# An antibody Fv against a SiaC family protein

The starting design is an antibody Fv that sits mainly across helices of its target, a SiaC family regulatory phosphoprotein domain-containing protein from Bacteroidota.

Target sequence: MSVLEIPAKEAAPYVRFDEENATLQLKGKSYDDDVVMLFTMLRSKLKAFGDKNPEKLDVNIYLKYFNTSSSKCLFDLLMELKNMEDKGTKLKIIWNFVEGDEEMGEEIEDFRDSLDMDFDIEPLAEDL

Starting design: VH: QVQLVQSGAEVKKPGSSVKVSCKASGYTSFLSYISWVRQAPGQGLEYLGYILPFYGYANYNDKFKGRVTITADKSTSTAYMELSSLRSEDTAVYYCARGDVFRDMFGFDVWGQGTMVTVSS VL: DVVMTQSPLSLPVTLGQPASISCRSSQSVQTRFGSYKIYWFQQRPGQSPRRLIYKVSNRASGVPDRFSGSGSGTDFTLKISRVEAEDVGVYYCMQRYKRYATFGQGTKLEIK

Binder residues are marked VH or VL, and unmarked residues belong to the target. Numbering runs sequentially along each chain, without an antibody numbering scheme. All structures and changes in binding described here are computed, and none is measured.

VH L31, VH L52 and VH Y55 gather around the target's F75, while VH Y50 and VH Y57 hydrogen-bond to the backbone of S114 and L115. The light chain faces an acidic surface, where VL K37 pairs with E106 and D110, and VL F33 lies against a patch that includes F97 and G105. Each variant is made from and compared with the baseline, the best design up to that point.

## The light-chain loops and the CDR-H2 tyrosines

What does VL K98N do in CDR-L3?

Prediction: The change is computed to be unfavorable and is not kept. The lysine only grazes D113, yet with asparagine the complex cannot be placed reliably. A positive charge may be useful near this acidic surface even without close contact.

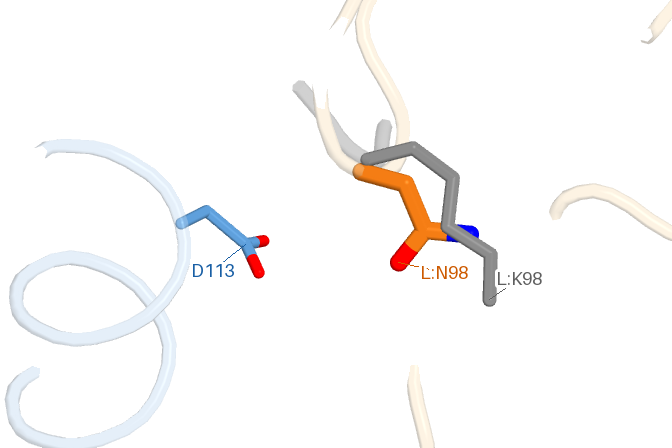
VL K98N beside D113, with the old side chain in gray, the new one in orange and the target in blue. Here and below, any dashes link polar atoms that lie close in one sampled model; the text follows the consensus of the predictions, so the two can differ.

How does VH Y50H + VH Y55D fare?

Prediction: Predicted affinity is far lower, and the baseline stands. VH Y50 hydrogen-bonds to the S114 backbone, while VH Y55 lies against F75, D76 and M79 and hydrogen-bonds to D76. The variant has no dependable modelled arrangement. An aspartate near D76 would plausibly be repelled, but the effects of the two changes cannot be separated.

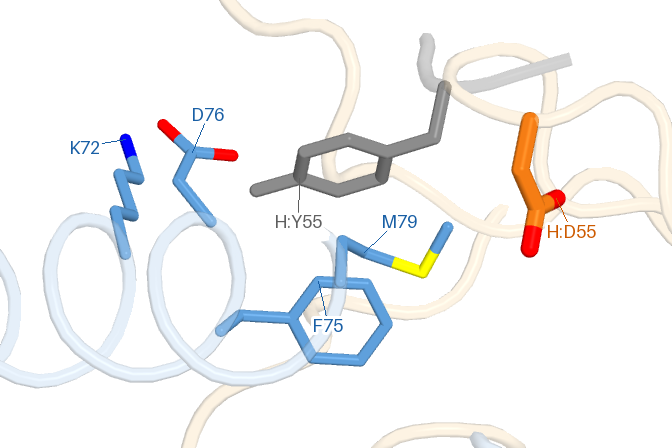
VH Y55D with target K72, F75, D76 and M79.

What follows from VL R32K + VL Y97A?

Prediction: Computed binding is about the same, and neither change is kept. Lysine preserves the arginine's hydrogen bond to the I121 backbone but lacks its salt bridge to E122, and alanine gives up a faint contact with E109. Elsewhere, VH F102 gains contact with D110 and VL F33 loses E102. The E122 salt bridge appears dispensable in this combination.

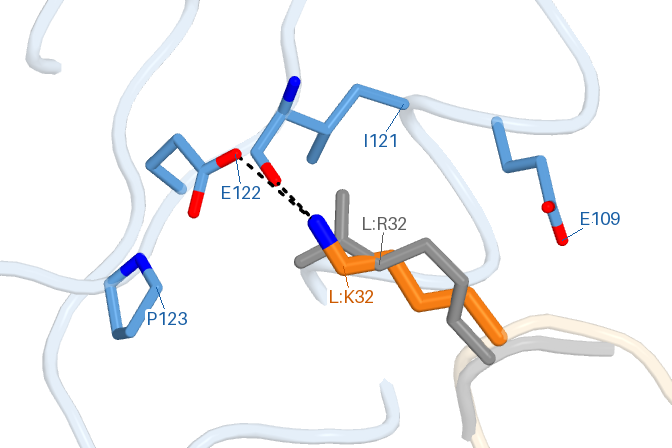
VL R32K with target E109, I121, E122 and P123.

What is the effect of VL R99N?

Prediction: Predicted affinity is higher, and this variant becomes the baseline. Arginine rests against D116 in a salt bridge, whereas asparagine only brushes D113 and D116. However, VL R96 now forms salt bridges with D110 and D113, VH M105 meets S114, and VH D104 no longer sits near the like charges of E106 and D110. The smaller residue may let the loops settle into better charge pairing, outweighing both the lost salt bridge and a lost hydrogen bond from VH Y57 to L115.

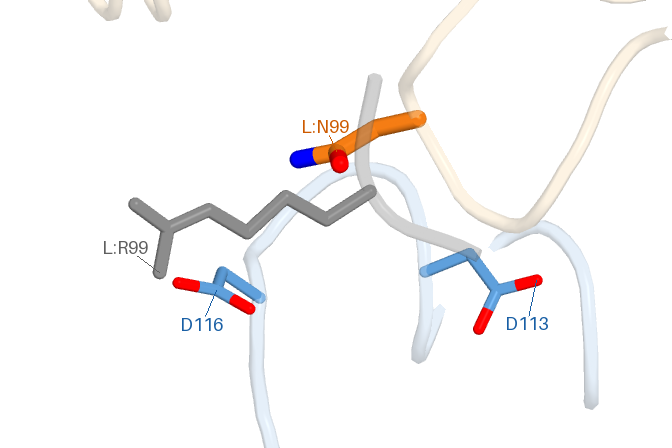
VL R99N with target D113 and D116.

## Around target F75, D113 and S114

What happens with VH M105P in CDR-H3?

Prediction: It is computed to be unfavorable, so methionine stays. The side chain's contact shifts from S114 to D110. Proline is shorter and restricts the backbone, but the exchange of contacts alone does not explain the result.

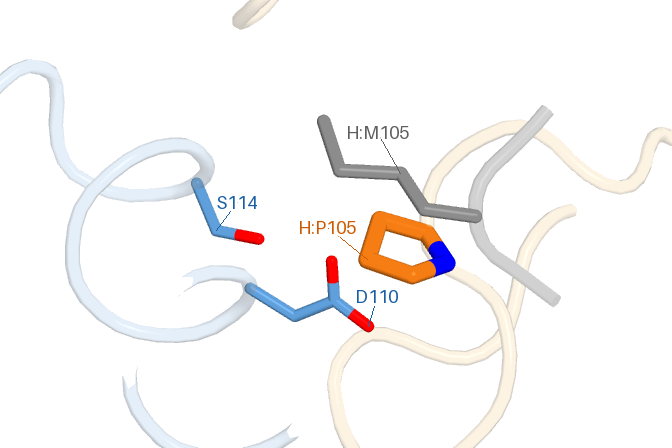
VH M105P with target D110 and S114.

How does the interface respond to VH L52Y?

Prediction: Modelled affinity is much lower, and the change is dropped. Leucine in CDR-H2 sits against F75, and with tyrosine no trustworthy binding geometry emerges. The larger, rigid ring probably does not fit the space that leucine fills.

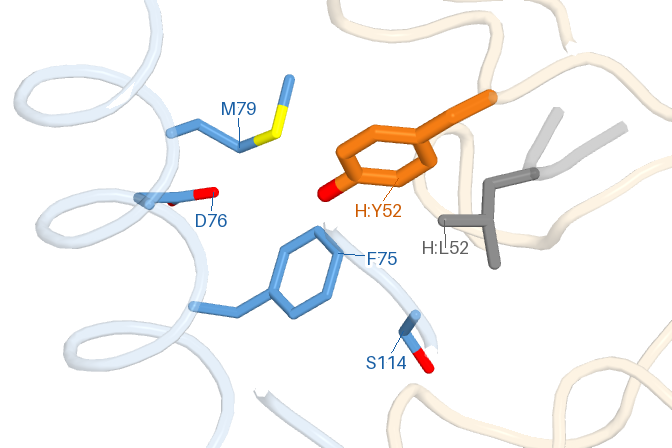
VH L52Y with target F75, D76, M79 and S114.

What does VL K98S do?

Prediction: Predicted affinity is lower, so lysine remains. Serine makes the same glancing contact with D113, and VH V101 gains contact with F75, so the contacts show no obvious loss. As with asparagine, the cost may lie in removing a positive charge near an acidic helix.

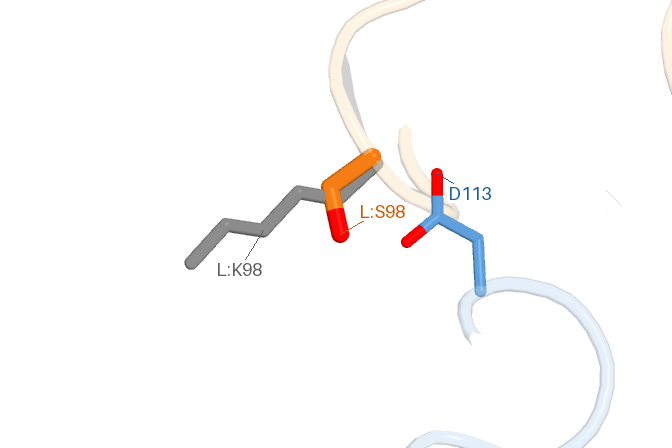
VL K98S with target D113.

What comes of VL R32W + VL N99Y?

Prediction: The pair is computed to be strongly unfavorable and is set aside. In the baseline, VL R32 bonds to the I121 backbone and pairs with E122, while VL N99 lightly meets D113 and D116. With both aromatic residues, the placement of the Fv becomes uncertain. Added bulk or lost polar contacts could be responsible, and neither change is tested alone.

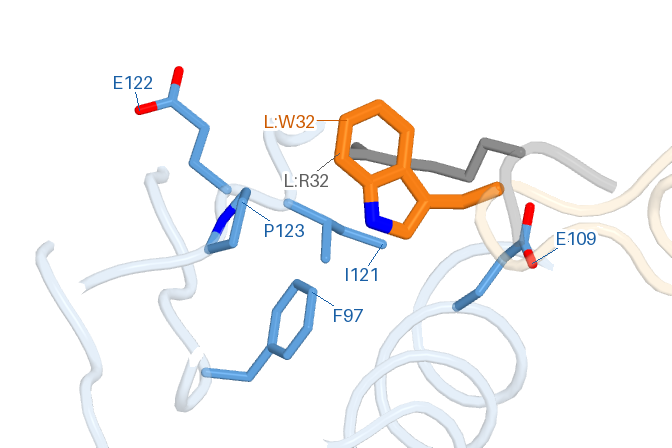
VL R32W with target F97, E109, I121, E122 and P123.

How does VL K98N behave now that its neighbor is VL N99?

Prediction: Predicted affinity is far lower, and the baseline is unchanged. Once again, replacing a lysine that only skims D113 leaves no reliable model of the complex. With VL R99 already gone, the loop may depend more on the positive charge that remains.

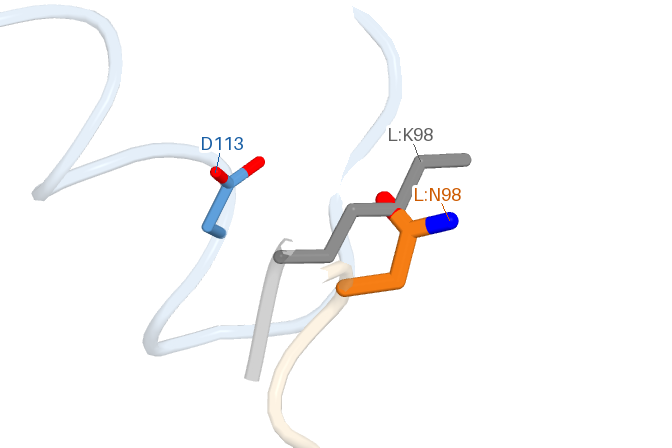
VL K98N with target D113.

What is the result of VH Y55R?

Prediction: This change is computed to be highly unfavorable, and tyrosine is retained. Arginine still reaches F75 and M79 but loses the contact and hydrogen bond with D76, despite its complementary charge. The salt bridge from VL R96 to D113 also goes, and new links from VH Y33 to the S114 backbone and VH R103 to E107 evidently do not compensate. The site seems to suit a flat ring with a well-placed hydroxyl, which also fits the earlier variant containing aspartate.

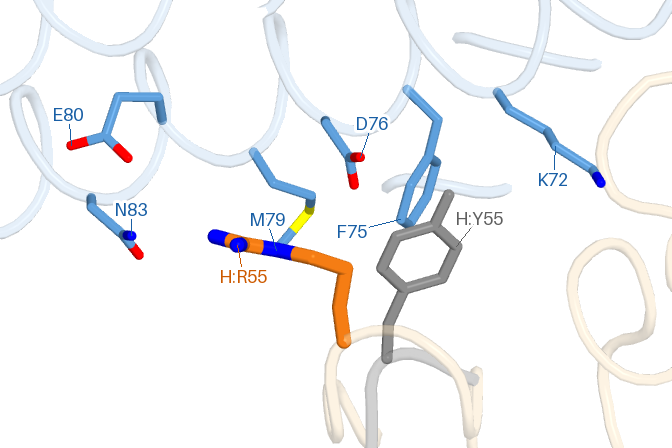
VH Y55R with target K72, F75, D76, M79, E80 and N83.

## Around target K72, E106 and F111

How does VH F30D in CDR-H1 fare?

Prediction: It is computed to be favorable and joins the baseline. Phenylalanine lies against S71 and K72. Aspartate keeps the K72 contact and adds a salt bridge to it, while VH V101 gains contact with F75. Pairing with the lysine's charge is probably worth more here than covering it with a ring.

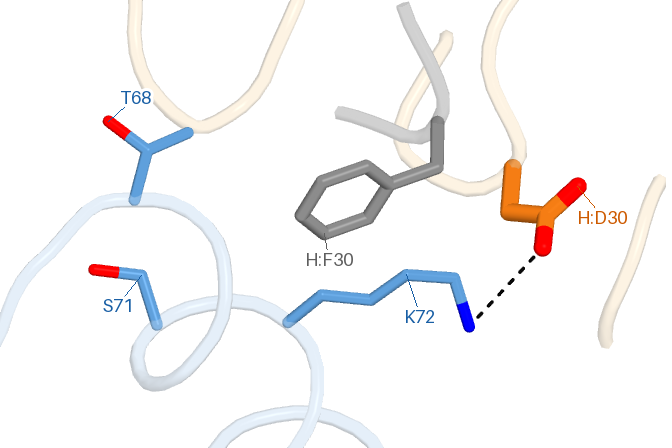
VH F30D with target T68, S71 and K72.

What does VL S35M do in CDR-L1?

Prediction: Expected affinity is lower, so serine stays. Its hydrogen bond to E106 gives way to simple packing by methionine, and VL K98 loses contact with D113. The glutamate likely prefers a polar partner.

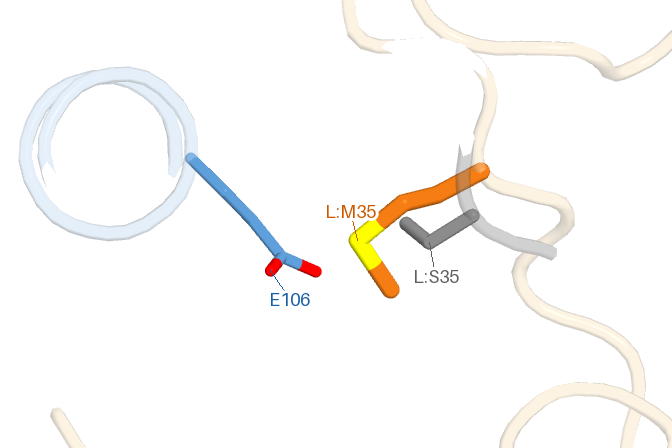
VL S35M with target E106.

What follows from VH F102L in CDR-H3?

Prediction: Predicted affinity is higher, and leucine is carried forward. Both side chains contact S71 and F111, and VH Y33 loses its contact and hydrogen bond with S114, so the contacts do not account for the gain. Leucine may simply fit more easily while remaining hydrophobic.

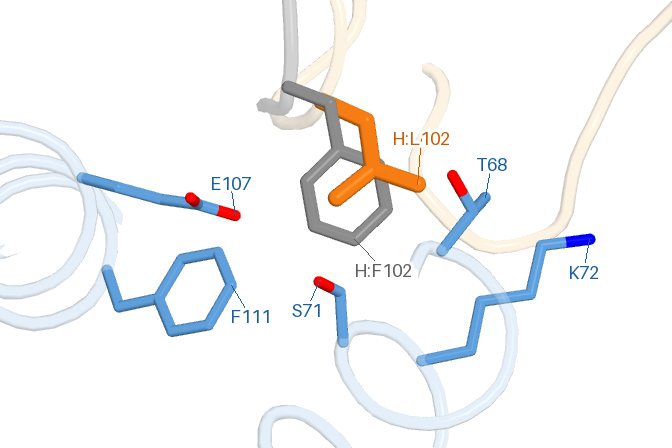
VH F102L with target T68, S71, K72, E107 and F111.

What is the effect of VL S35K?

Prediction: The change is computed to be roughly neutral and is not adopted. Lysine replaces serine's hydrogen bond with packing and a salt bridge to E106, but VL K37 loses its own salt bridge to that glutamate. VH Y33 also regains S114. One lysine appears to take over from the other, with little net benefit.

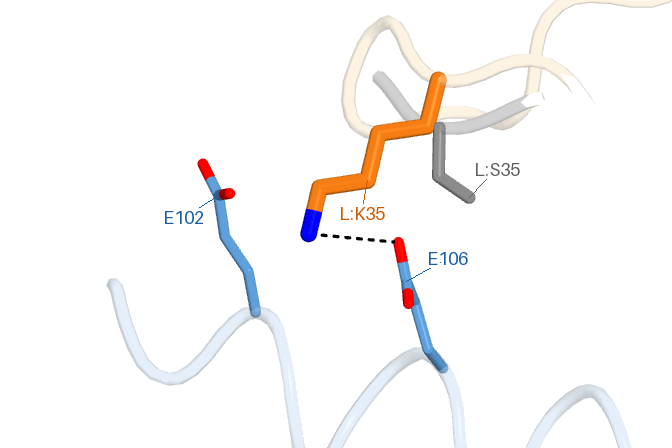
VL S35K with target E102 and E106.

## CDR-H2 and the target's acidic stretch

What happens with VH N59P?

Prediction: Modelled affinity is lower, and the baseline holds. Asparagine has only a marginal contact with D116, and proline has no consistent contact with the target. So small a loss explains little, and the cost may instead come from proline's constraint on the CDR-H2 backbone.

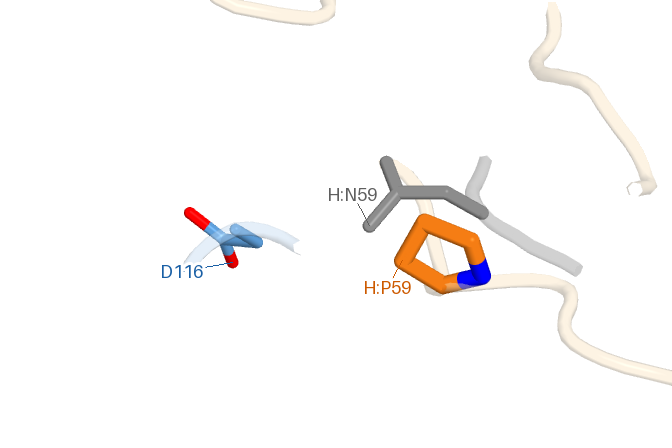
VH N59P with target D116.

How does VL S35N compare with the baseline?

Prediction: Predicted affinity is essentially unchanged, and serine is kept. Asparagine also hydrogen-bonds to E106. VH Y33 regains S114, while VL F33 loses E109 and VL K37 loses its salt bridge to E106. Taken together, the variants at this position suggest that a polar partner for E106 matters more than side-chain length.

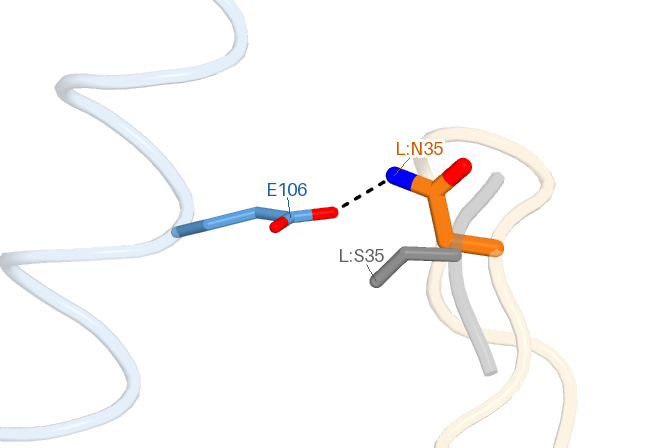
VL S35N with target E106.

What comes of VH F54Y + VH M105P?

Prediction: The pair is computed to be favorable and enters the baseline. VH F54 by now has no stable target contact, and tyrosine just reaches K72. Proline again trades S114 for D110, but this time VH Y33 gains packing and a hydrogen bond with S114, and VL N99 bonds to the D113 backbone. Since proline alone is computed to be unfavorable on an earlier baseline, the difference could reflect VH F54Y, the intervening changes or their combination.

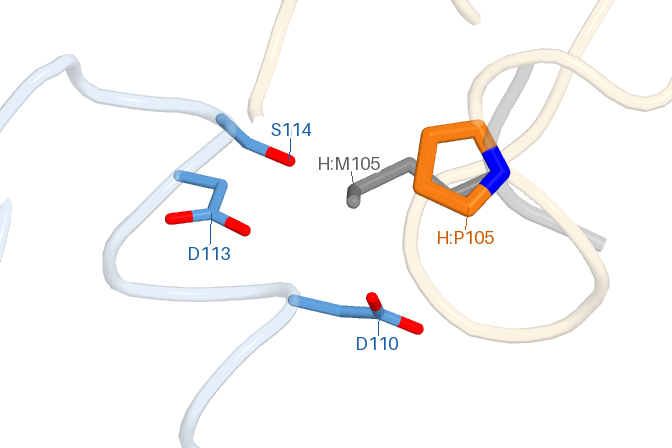
VH M105P with target D110, D113 and S114.

## The interface as a whole

The best design in the series carries VH F30D + VH F54Y + VH F102L + VH M105P + VL R99N. Its predicted affinity is far higher than that of the start, and its interface is modelled with confidence.

Final design: VH: QVQLVQSGAEVKKPGSSVKVSCKASGYTSDLSYISWVRQAPGQGLEYLGYILPYYGYANYNDKFKGRVTITADKSTSTAYMELSSLRSEDTAVYYCARGDVLRDPFGFDVWGQGTMVTVSS VL: DVVMTQSPLSLPVTLGQPASISCRSSQSVQTRFGSYKIYWFQQRPGQSPRRLIYKVSNRASGVPDRFSGSGSGTDFTLKISRVEAEDVGVYYCMQRYKNYATFGQGTKLEIK

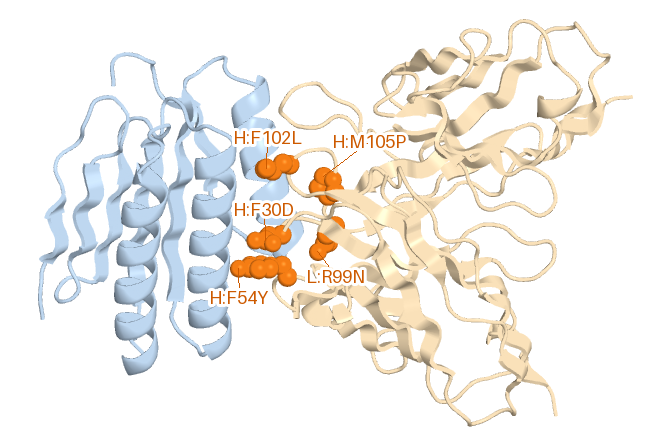
The whole final complex, with the target in pale blue, the binder in pale orange and side chains that differ from the start as orange spheres.

On the heavy-chain side, the predictions favor compact hydrophobic residues over F75 and F111, supplied by VH L31, VH L52, VH V101 and VH L102. They favor tyrosine at VH 55, where it both covers nonpolar surface and bonds to D76, and an acidic residue at VH 30 facing K72. VH Y33 and VH Y50 provide hydrogen bonds to S114. VH Y54 and VH P105 are supported only as a pair.

On the light-chain side, the predictions favor positive charge along E106, D110 and D113, from VL K37, VL R96 and VL K98, with the ring of VL F33 lying alongside. VL 35 suits a polar partner for E106, and VL 99 does better with asparagine than with arginine, so more positive charge is not always a gain.

The predictions argue against tyrosine at VH 52, a charged residue at VH 55, proline at VH 59, a nonpolar residue at VL 35, loss of the lysine at VL 98, and large aromatics placed together at VL 32 and VL 99.